# Redesigning a minibinder for a Chryseobacterium DUF4468 protein

The target is a DUF4468 domain-containing protein from the Chryseobacterium group.

Target sequence: MKTHFSRSLFCAFVFFSASVFSQTAEIVKLLNDNLKNDLEIKIEYNHFGDTIKIVKPYTVIGDILKVELEYQGENGHYIEQQEVPLNKITAIGKDINVILDTEESAVKINRKYIGKSSAEAEYNGVYNMFFTGIRFQKHNKHFGEALQKAFEKAGYKIELGSWYD

Starting binder: MVTKEELEELERLVEDYKNSRPEDAYDIFGSFRALKKRGSNPEFKAALSQMMFAILFSGSAAARRALEEYIERLRRALA

Backbone model:
């Protein structure tokens, strides 16, 4: 009895742990898959466009969404970390970028410039917009809808905001 | 229809951008975005979008020149 009871509790615990992690796994998968696909799109850069490289893909750790992207272009060469608590996100929208909005400045960024002196090499900020890096795909409101559903399945109430394609 | 008030606010935002530092970029982007959301003219909104992209990602010199040319056209139209 004791051995069977302990194995039953262990299986239930592992199942609950897997369920908790899987609650945000769809959010992470949607963001990573769509960012990867977006970065493969060839468009004209005659007006705009840094190159973006994924340094660290999207993850959720302690209900904090994180990503680290390397930018290279006219504004310099830098690595940018973005973090936002999932429960602070209020809306998903698109304006040049797919953007996750917060009510207050809950998005923390750190930007490290490559090739600058130590005094000018780092910038930290707190903002009300999280930039996903998903920029070039057209007519992708279905992605916004899928992401909204993934947030709701994970227990986060979130609106689908303005979608400027 | 672009109003005189919208043009004046756009002129202020361009001046703020010209005087800005890298750490101001998200605040300035947010100000352009707020103006874009209030506007109804498609060309006006497109001009704001091009500048918003350049503020955060690259191409700011070309985008600013294009926006300044657009502002001049608006001035003549509203004179």
């Amino acid at each position: 009895m004791k051995t069977h009871f302990s194995r039953s509790l262990f299986c239930a615990f592992v199942f609950f742990s897997a369920s908790v992690f899987s609650q945000t796994a769809e959010i992470v998968k949607l963001l990573n898959d769509n960012l990867k696909n977006d970065l493969e799109i060839k468009i004209e850069y005659n007006h705009f466009g840094d190159t973006i490289k994924i340094v660290k893909p999207y993850t959720v750790i302690g209900d904090i969404l994180k990503v680290e992207l390397e930018y290279q272009g006219e504004n310099g060469h830098y690595i940018e970390q973005q973090e936002v608590p999932l429960n602070k996100i209020t809306a998903i929208g698109k304006d040049i970028n797919v953007i996750l909005d917060t009510e207050e400045s809950a998005v923390k960024i750190n930007r490290k410039y490559i090739g600058k002196s130590s005094a000018e090499a780092e910038y930290n900020g707190v903002y009300n917009m999280f930039f996903t890096g998903i920029r070039f795909q057209k007519h992708n409101k279905h992605f916004g809808e899928a992401l909204q559903k993934a947030f709701e399945k994970a227990g986060y109430k979130i609106e689908l905001g303005s979608w400027y394609d | 229809m672009v109003t005189k008030e919208e043009l004046e606010e756009l002129e202020r935002l361009v001046e703020d951008y010209k005087n800005s530092r890298p750490e101001d970029a998200y605040d300035i982007f947010g100000s352009f975005r707020a103006l874009k959301k209030r506007g109804s003219n498609p060309e006006f909104k497109a001009a704001l979008s091009q500048m918003m992209f350049a503020i955060l990602f690259s191409g700011s010199a070309a985008a600013r020149r294009a926006l300044e040319e657009y502002i001049e056209r608006l001035r003549r139209a509203l004179a």

All the structures and binding outcomes here come from computation, and none has been measured.

## 1. S49T and F53Y

In the binder's third helix, S49 rests against target I96, and F53 against target F48 and I96. What do S49T and F53Y do to affinity?

Prediction: They leave it about where it was, and the starting binder remains the parent, the design we build on. T49 only grazes I96, while Y53 keeps I96 but loses F48. Binder F29 and M52 now reach I96, perhaps offsetting the losses.

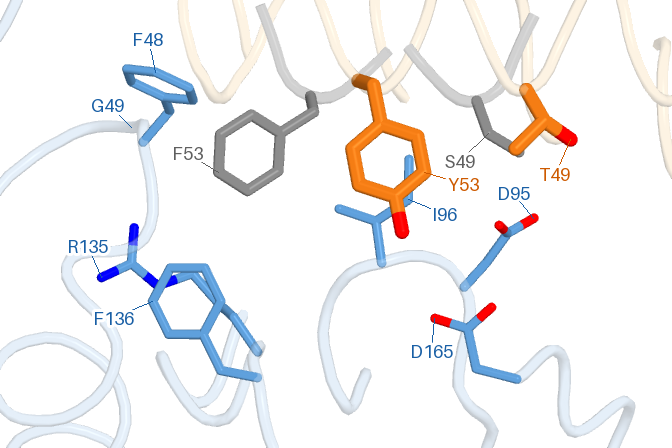
F53Y and S49T near target F48 and I96, with old side chains in gray, new ones in orange and target residues in blue. These views use one predicted model apiece and draw its polar contacts as dashes; the text counts only contacts that most of the models share.

## 2. G30L and R33K

On helix 2, G30 brushes target M129, while R33 leans on M129 and forms a salt bridge with target D101. If we make G30L and R33K, do we lose affinity?

Prediction: Yes, affinity falls, so the parent stays. L30 makes only glancing contact with target N128 and M129. K33 keeps M129 but loses the bridge, possibly because lysine is shorter than arginine, though either change could be responsible for the drop.

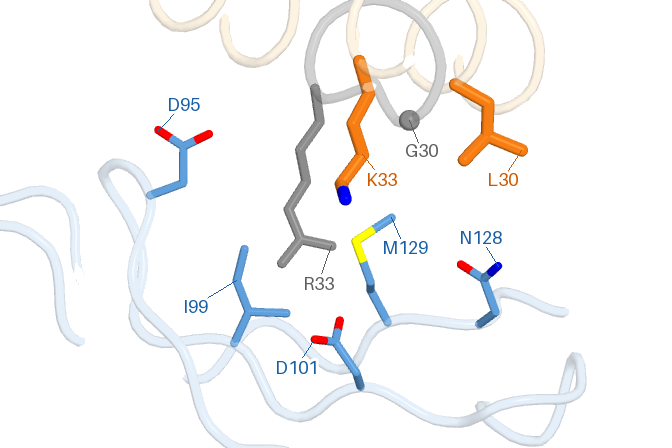
R33K and G30L with target D101, N128 and M129.

## 3. F29L, M52F and S60P

Binder F29 sits against a hydrophobic patch of target I99, M129 and F131. M52 skims target D95, and S60, in helix 4, has no lasting contact. With F29L, M52F and S60P, is binding tightened or loosened?

Prediction: Greatly loosened, by the look of it, and we keep the parent. The binder has no reliable placement. Leucine may underfill the patch, but the new ring at 52 or the proline could also interfere.

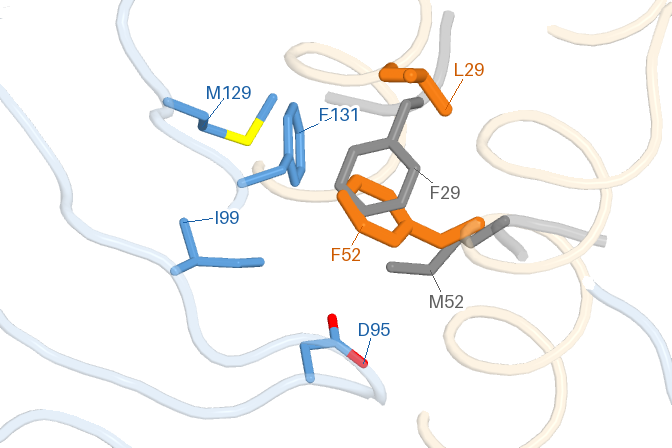
M52F and F29L with target D95, I99, M129 and F131.

## 4. Y26L, S49L and S58Y

Binder Y26 hydrogen-bonds to target E80 and lies against target I109, Y127 and F131. S49 touches target I96, and loop residue S58 grazes target D50, E74 and N75. What happens to affinity with Y26L, S49L and S58Y?

Prediction: It drops, and the parent stands. The model cannot place this design with confidence. Losing Y26's ring and hydroxyl is a plausible cause, although two small serines also become bulky.

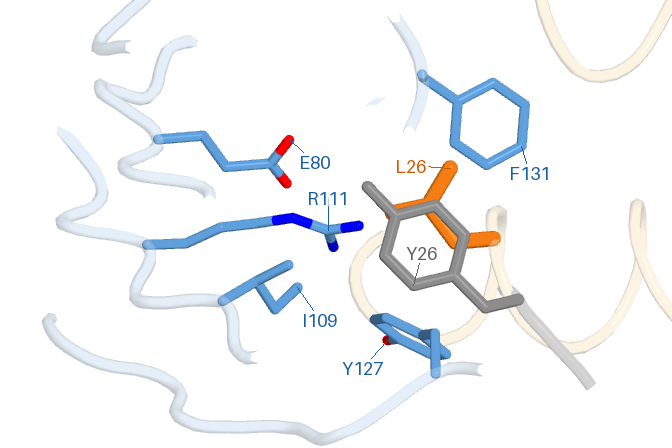
Y26L with target E80, I109, Y127 and F131.

## 5. K36F, K37A and L56F

Binder K36 forms a salt bridge with target D95 and lies along target Y164, which K37 just brushes. L56 contacts target F131. Do K36F, K37A and L56F cost us affinity?

Prediction: Yes, a great deal, so none is kept. No dependable complex emerges. Phenylalanine cannot pair with D95's negative charge, and a ring at 56 may crowd the interface.

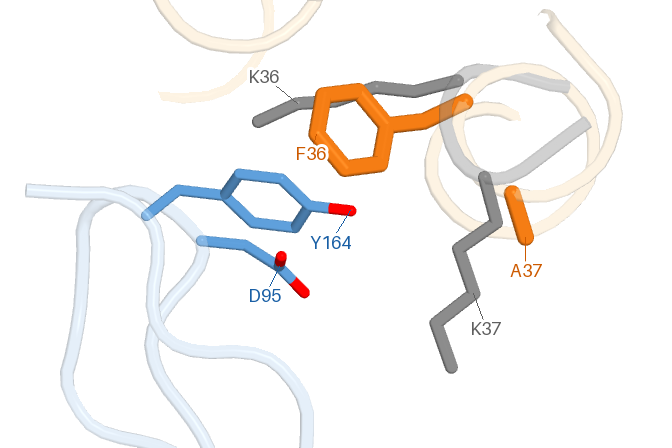
K36F and K37A with target D95 and Y164.

## 6. K37L, Q50K and S58M

Binder K37 and S58 make only light contacts, with target Y164 and the target's D50, E74 and N75 respectively. Binder Q50 rests on target F48. Do K37L, Q50K and S58M tighten binding or loosen it?

Prediction: Seemingly neither, and the parent is unchanged. L37 settles against Y164, K50 lets go of F48, and M58 skims E74. A hydrophobic gain at one site may balance a loss at another.

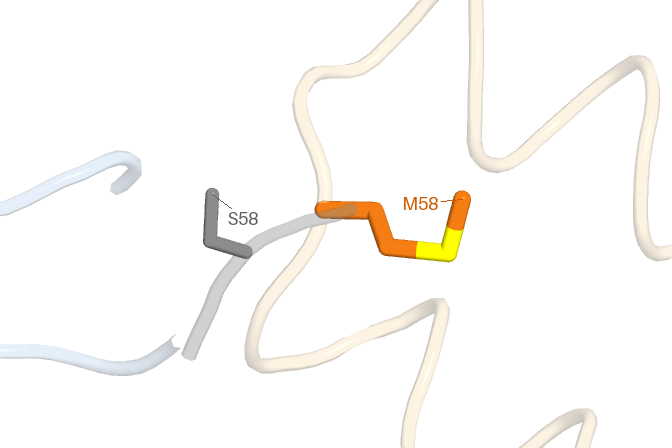
S58M, with the old binder overlaid on the new pose and no target residue near enough to draw.

## 7. A54R and S58A

Binder A54, in helix 3, grazes target N75, as does S58, which also brushes target D50 and E74. How does affinity respond to A54R and S58A?

Prediction: It decreases, and we stay with the parent. The binding position becomes uncertain. Arginine may be too large here, or the serine hydroxyl may help shape the binder's loop, but such faint contacts explain little.

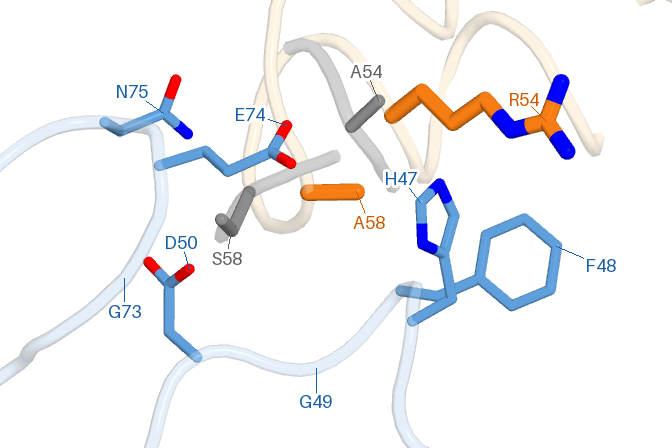
S58A and A54R near target D50, E74 and N75.

## 8. D16E and F57N

D16, in helix 1, makes no steady contact with the target. F57, at the end of helix 3, lies against target Y71. If we make D16E and F57N, does affinity suffer?

Prediction: No, we gain affinity, and this design becomes the parent. N57 meets target G49 and hydrogen-bonds to target R135, while binder F29 adds a contact with target I96. A small amide seems to suit these loops. E16 stays out of contact, making N57 the likelier contributor, though it is not tested alone.

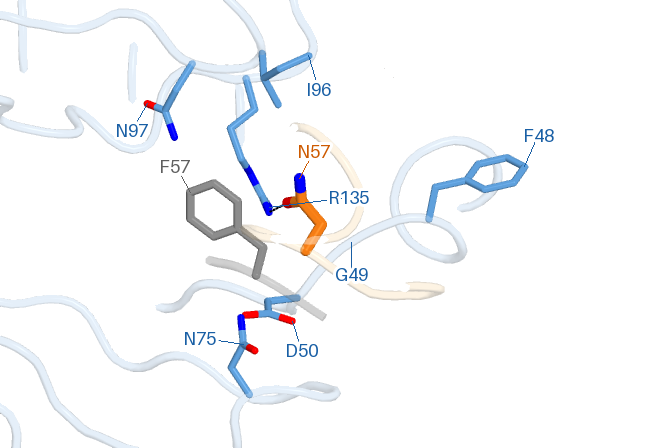
F57N with target F48, G49 and R135.

## 9. D27Q and K45Y

D27, on helix 2, rests against target Y127, and K45, on helix 3, skims target Y164. With D27Q and K45Y, is binding tighter or looser?

Prediction: Looser, it appears, so design 8 remains the parent. Q27 still meets Y127, but Y45 finds no stable partner. Binder Y26, F29 and S58 lose contacts with target E80, I96 and E74 respectively. These scattered losses do not single out either change.

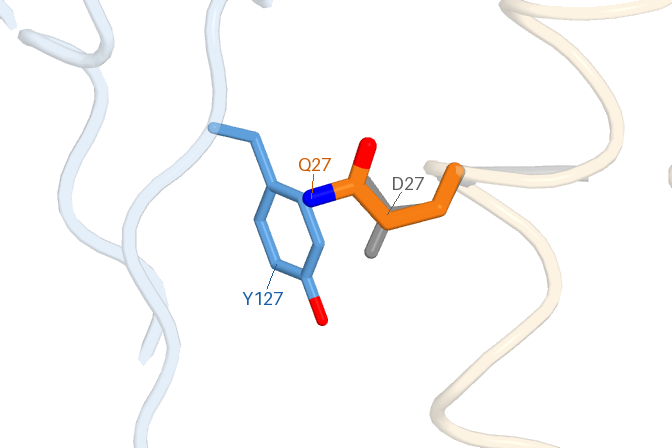
D27Q beside target Y127.

## 10. F29L, R33H and N57R

Binder F29 covers target I96, I99, M129 and F131. R33 touches target I99 and bridges to D101, and N57 hydrogen-bonds to target R135. What do F29L, R33H and N57R do to affinity?

Prediction: They reduce it sharply, and the parent stays. No trustworthy pose remains. Each change has a possible cost: leucine covers less surface, histidine is short and mostly uncharged, and R57 would bring positive charge toward R135.

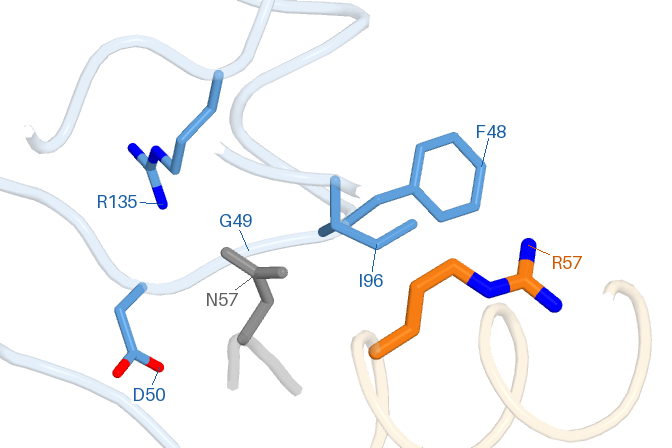
N57R overlaid on the parent's pose, near target G49 and R135.

## 11. K36I and N57P

Binder K36 pairs with target D95 and contacts Y164, while N57 sits by target G49 and bonds to R135. Do we give up affinity with K36I and N57P?

Prediction: Yes, it falls steeply, and both are discarded. The model finds no convincing arrangement. Neither new side chain can make its predecessor's polar interaction, and proline may also distort the end of helix 3.

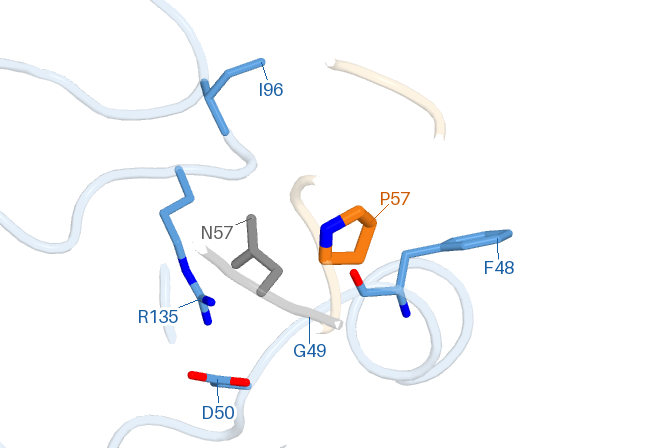
N57P overlaid on the parent's pose, near target G49 and R135.

## 12. F29I, S58A and A61V

Binder F29 fills the patch around target I99 and F131, S58 now rests on target E74, and A61, in helix 4, has no regular partner. Is binding tightened or loosened by F29I, S58A and A61V?

Prediction: Much loosened, apparently, so the parent holds. The complex is again poorly defined. Like leucine, isoleucine may be a poor substitute for F29's broad ring, although S58A also appeared in a design predicted to bind more weakly.

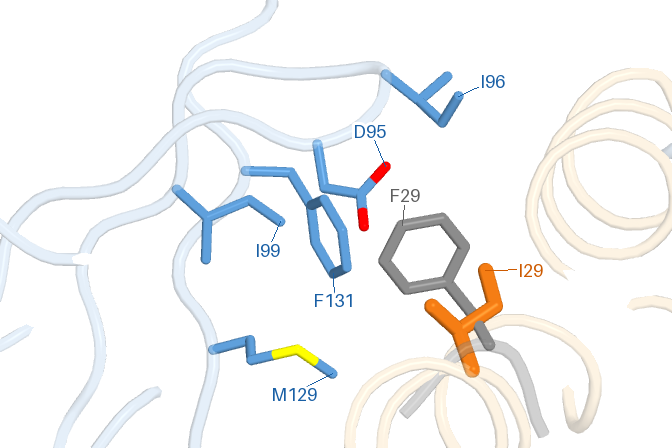
F29I overlaid on the parent's pose, with target I96, I99, M129 and F131.

## 13. K45A and S58N

Binder K45 lightly touches target Y164, and S58 lies against target E74. What is the effect of K45A and S58N on affinity?

Prediction: They lower it, and neither is carried forward. A45 has no steady contact, and N58 only grazes E74. Both replacements of K45 have accompanied predicted losses, so the lysine may matter more than its slight contact suggests.

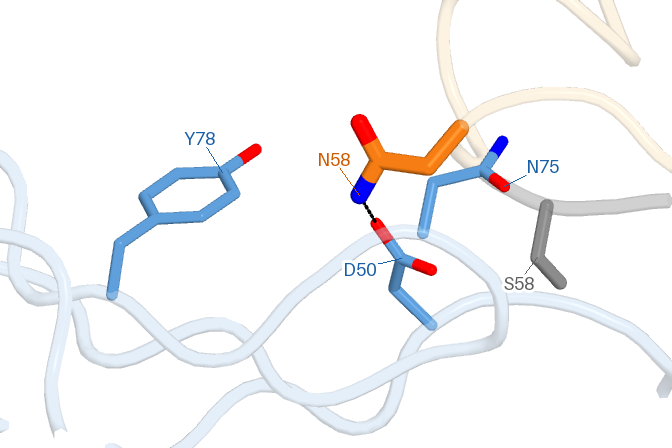
S58N near target D50, N75 and Y78, with the old binder overlaid on the new pose.

## 14. Y26W, R33M and L56I

Binder Y26 bonds to target E80 and nestles among target I109, Y127 and F131. R33 bridges to target D101, and L56 sits near the end of helix 3. If we make Y26W, R33M and L56I, do we lose affinity?

Prediction: Yes, heavily, and design 8 is still the parent. The binder cannot be placed reliably. Tryptophan is larger than tyrosine and lacks its hydroxyl, methionine cannot form a salt bridge, and isoleucine branches nearer the backbone. Any of these could contribute.

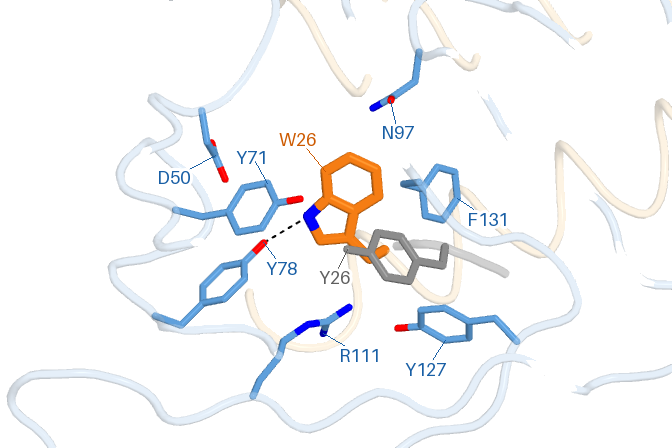
Y26W with target Y71, Y127 and F131.

## 15. D27E, K37L and S58M

Binder D27 contacts target Y127, K37 brushes target Y164, and S58 rests on target E74. With D27E, K37L and S58M, does binding tighten or loosen?

Prediction: It tightens, by the look of it, giving a new parent. L37 sits against Y164, a reasonable match of leucine to an aromatic ring. E27 only skims Y127, and M58 grazes target F48 and E74. Binder L56 gains a backbone hydrogen bond to target N75, while G59 loses its bond to E74. K37L and S58M made no net predicted difference in design 6, so their value may depend on the accompanying residues.

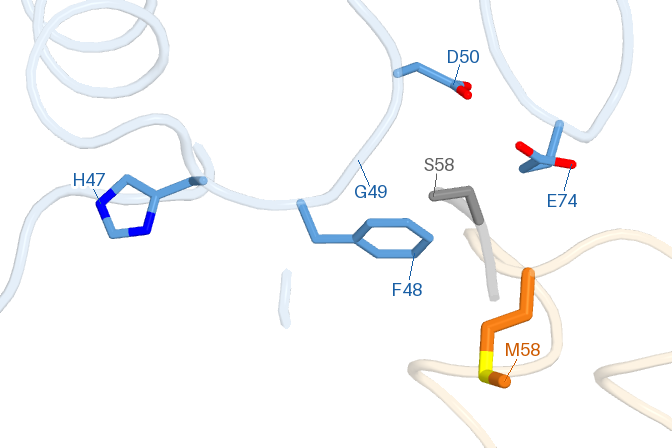
S58M near target F48 and E74.

## 16. E23I, E27Q and K36R

On helix 2, E23 lies against target Y123 and makes a backbone hydrogen bond to target Y127, which E27 brushes. K36 pairs with target D95 and touches Y164. What do E23I, E27Q and K36R do to affinity?

Prediction: They raise it, and this becomes the parent. I23 contacts target R111, Y123 and Y127, and Q27 sits more firmly on Y127. R36 preserves lysine's interactions, and binder R33 gains a bridge to D95, though L37 leaves Y164. Uncharged side chains may fit the tyrosines better, but this design alone cannot assign the credit.

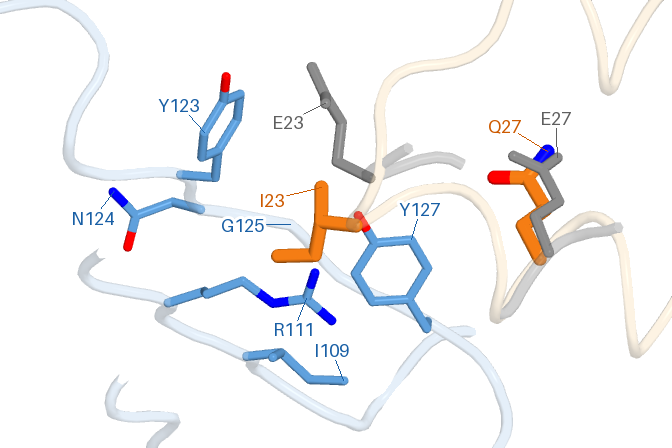
E23I and E27Q with target R111, Y123 and Y127.

## 17. I23E and R36K

Binder I23 lies among target R111, Y123 and Y127, while R36 bridges to target D95 and contacts Y164. Do the reversions I23E and R36K cost affinity?

Prediction: No, affinity rises, and we have a new parent. The pose shifts. E23 now meets target Y78 and Y113, forms a salt bridge with K116 and makes a backbone hydrogen bond to R111. Binder Y26 trades its bond with target E80 for one with D50, binder P22 and A25 reach target N75, and K36 keeps D95 and Y164.

This design differs from design 15 only by E27Q, so the predicted gain over that design belongs to glutamine. Its neutral amide may suit Y127 better than glutamate does, although D27Q with K45Y did not help in design 9.

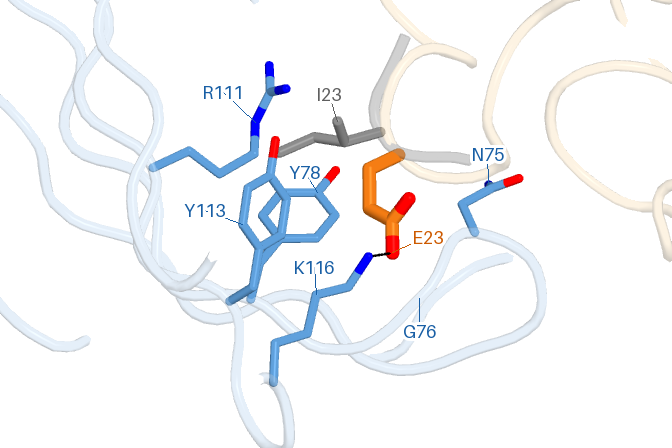
I23E with target Y78, R111, Y113 and K116, the old binder overlaid on the new pose.

## 18. S31K, S49T and M52Q

Binder S31 skims target Y127, S49 now has no steady contact, and M52 rests against target D95. Is binding tightened or loosened with S31K, S49T and M52Q?

Prediction: Loosened, it seems, so the parent stays. Q52 hydrogen-bonds to D95, T49 grazes target I96, and K31 finds no partner. Binder E23 leaves target Y78 and Y113 for Y123 and Y127, and P22 loses target N75. The new hydrogen bond may not make up for this rearrangement.

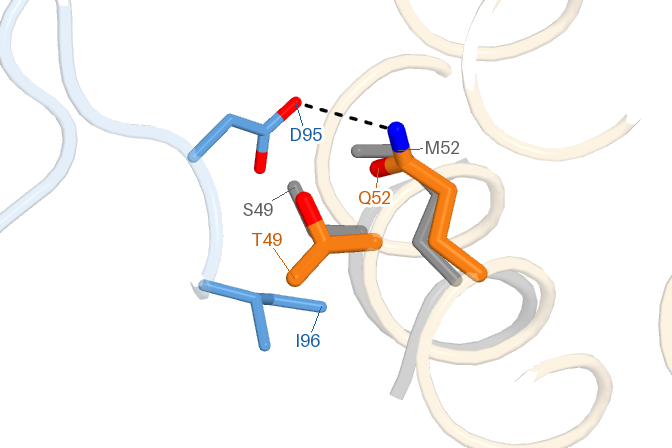
M52Q and S49T with target D95 and I96.

## The resulting binder

Design 17 is the best overall, carrying D16E, D27Q, K37L, F57N and S58M. Its interface is modelled with confidence, and it is predicted to bind far better than the starting binder.

Final binder: MVTKEELEELERLVEEYKNSRPEDAYQIFGSFRALKLRGSNPEFKAALSQMMFAILNMGSAAARRALEEYIERLRRALA

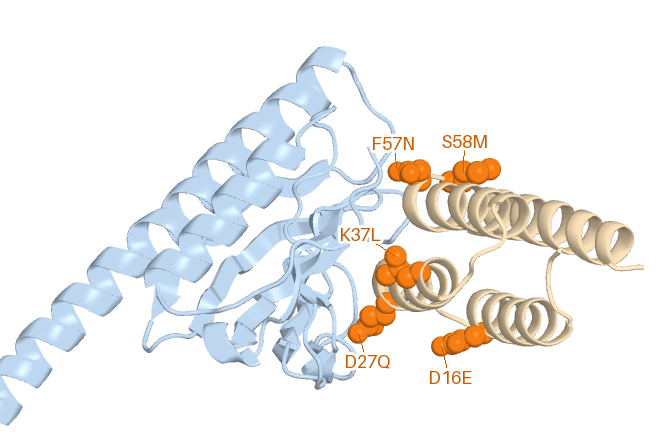
The final complex, with the target in pale blue, the binder in pale orange and side chains that differ from the start as orange spheres.

## What this target wants

On binder helix 2, the predictions favor aromatic rings at 26 and 29: tyrosine against target Y71 and F131, with a hydrogen bond to D50, and phenylalanine against target D95, I96 and F131. They favor positive charges facing the target's aspartates, R33 for D101 and K36 for D95, with arginine also tolerated at 36. Neutral Q27 suits target Y127. E23 pairs with target K116 in the final pose, though its partners vary between designs.

On helix 3, the favored arrangement puts M52 against target D95, F53 against target F48, and L56's backbone within hydrogen-bonding reach of target N75. The small polar N57 lies by F48 and bonds to the backbone of target G49.

The predictions argue against replacing Y26, F29 or R33, removing the charge at 36, or putting arginine or proline at 57. All of these were tried alongside other changes, so each warning is an inference.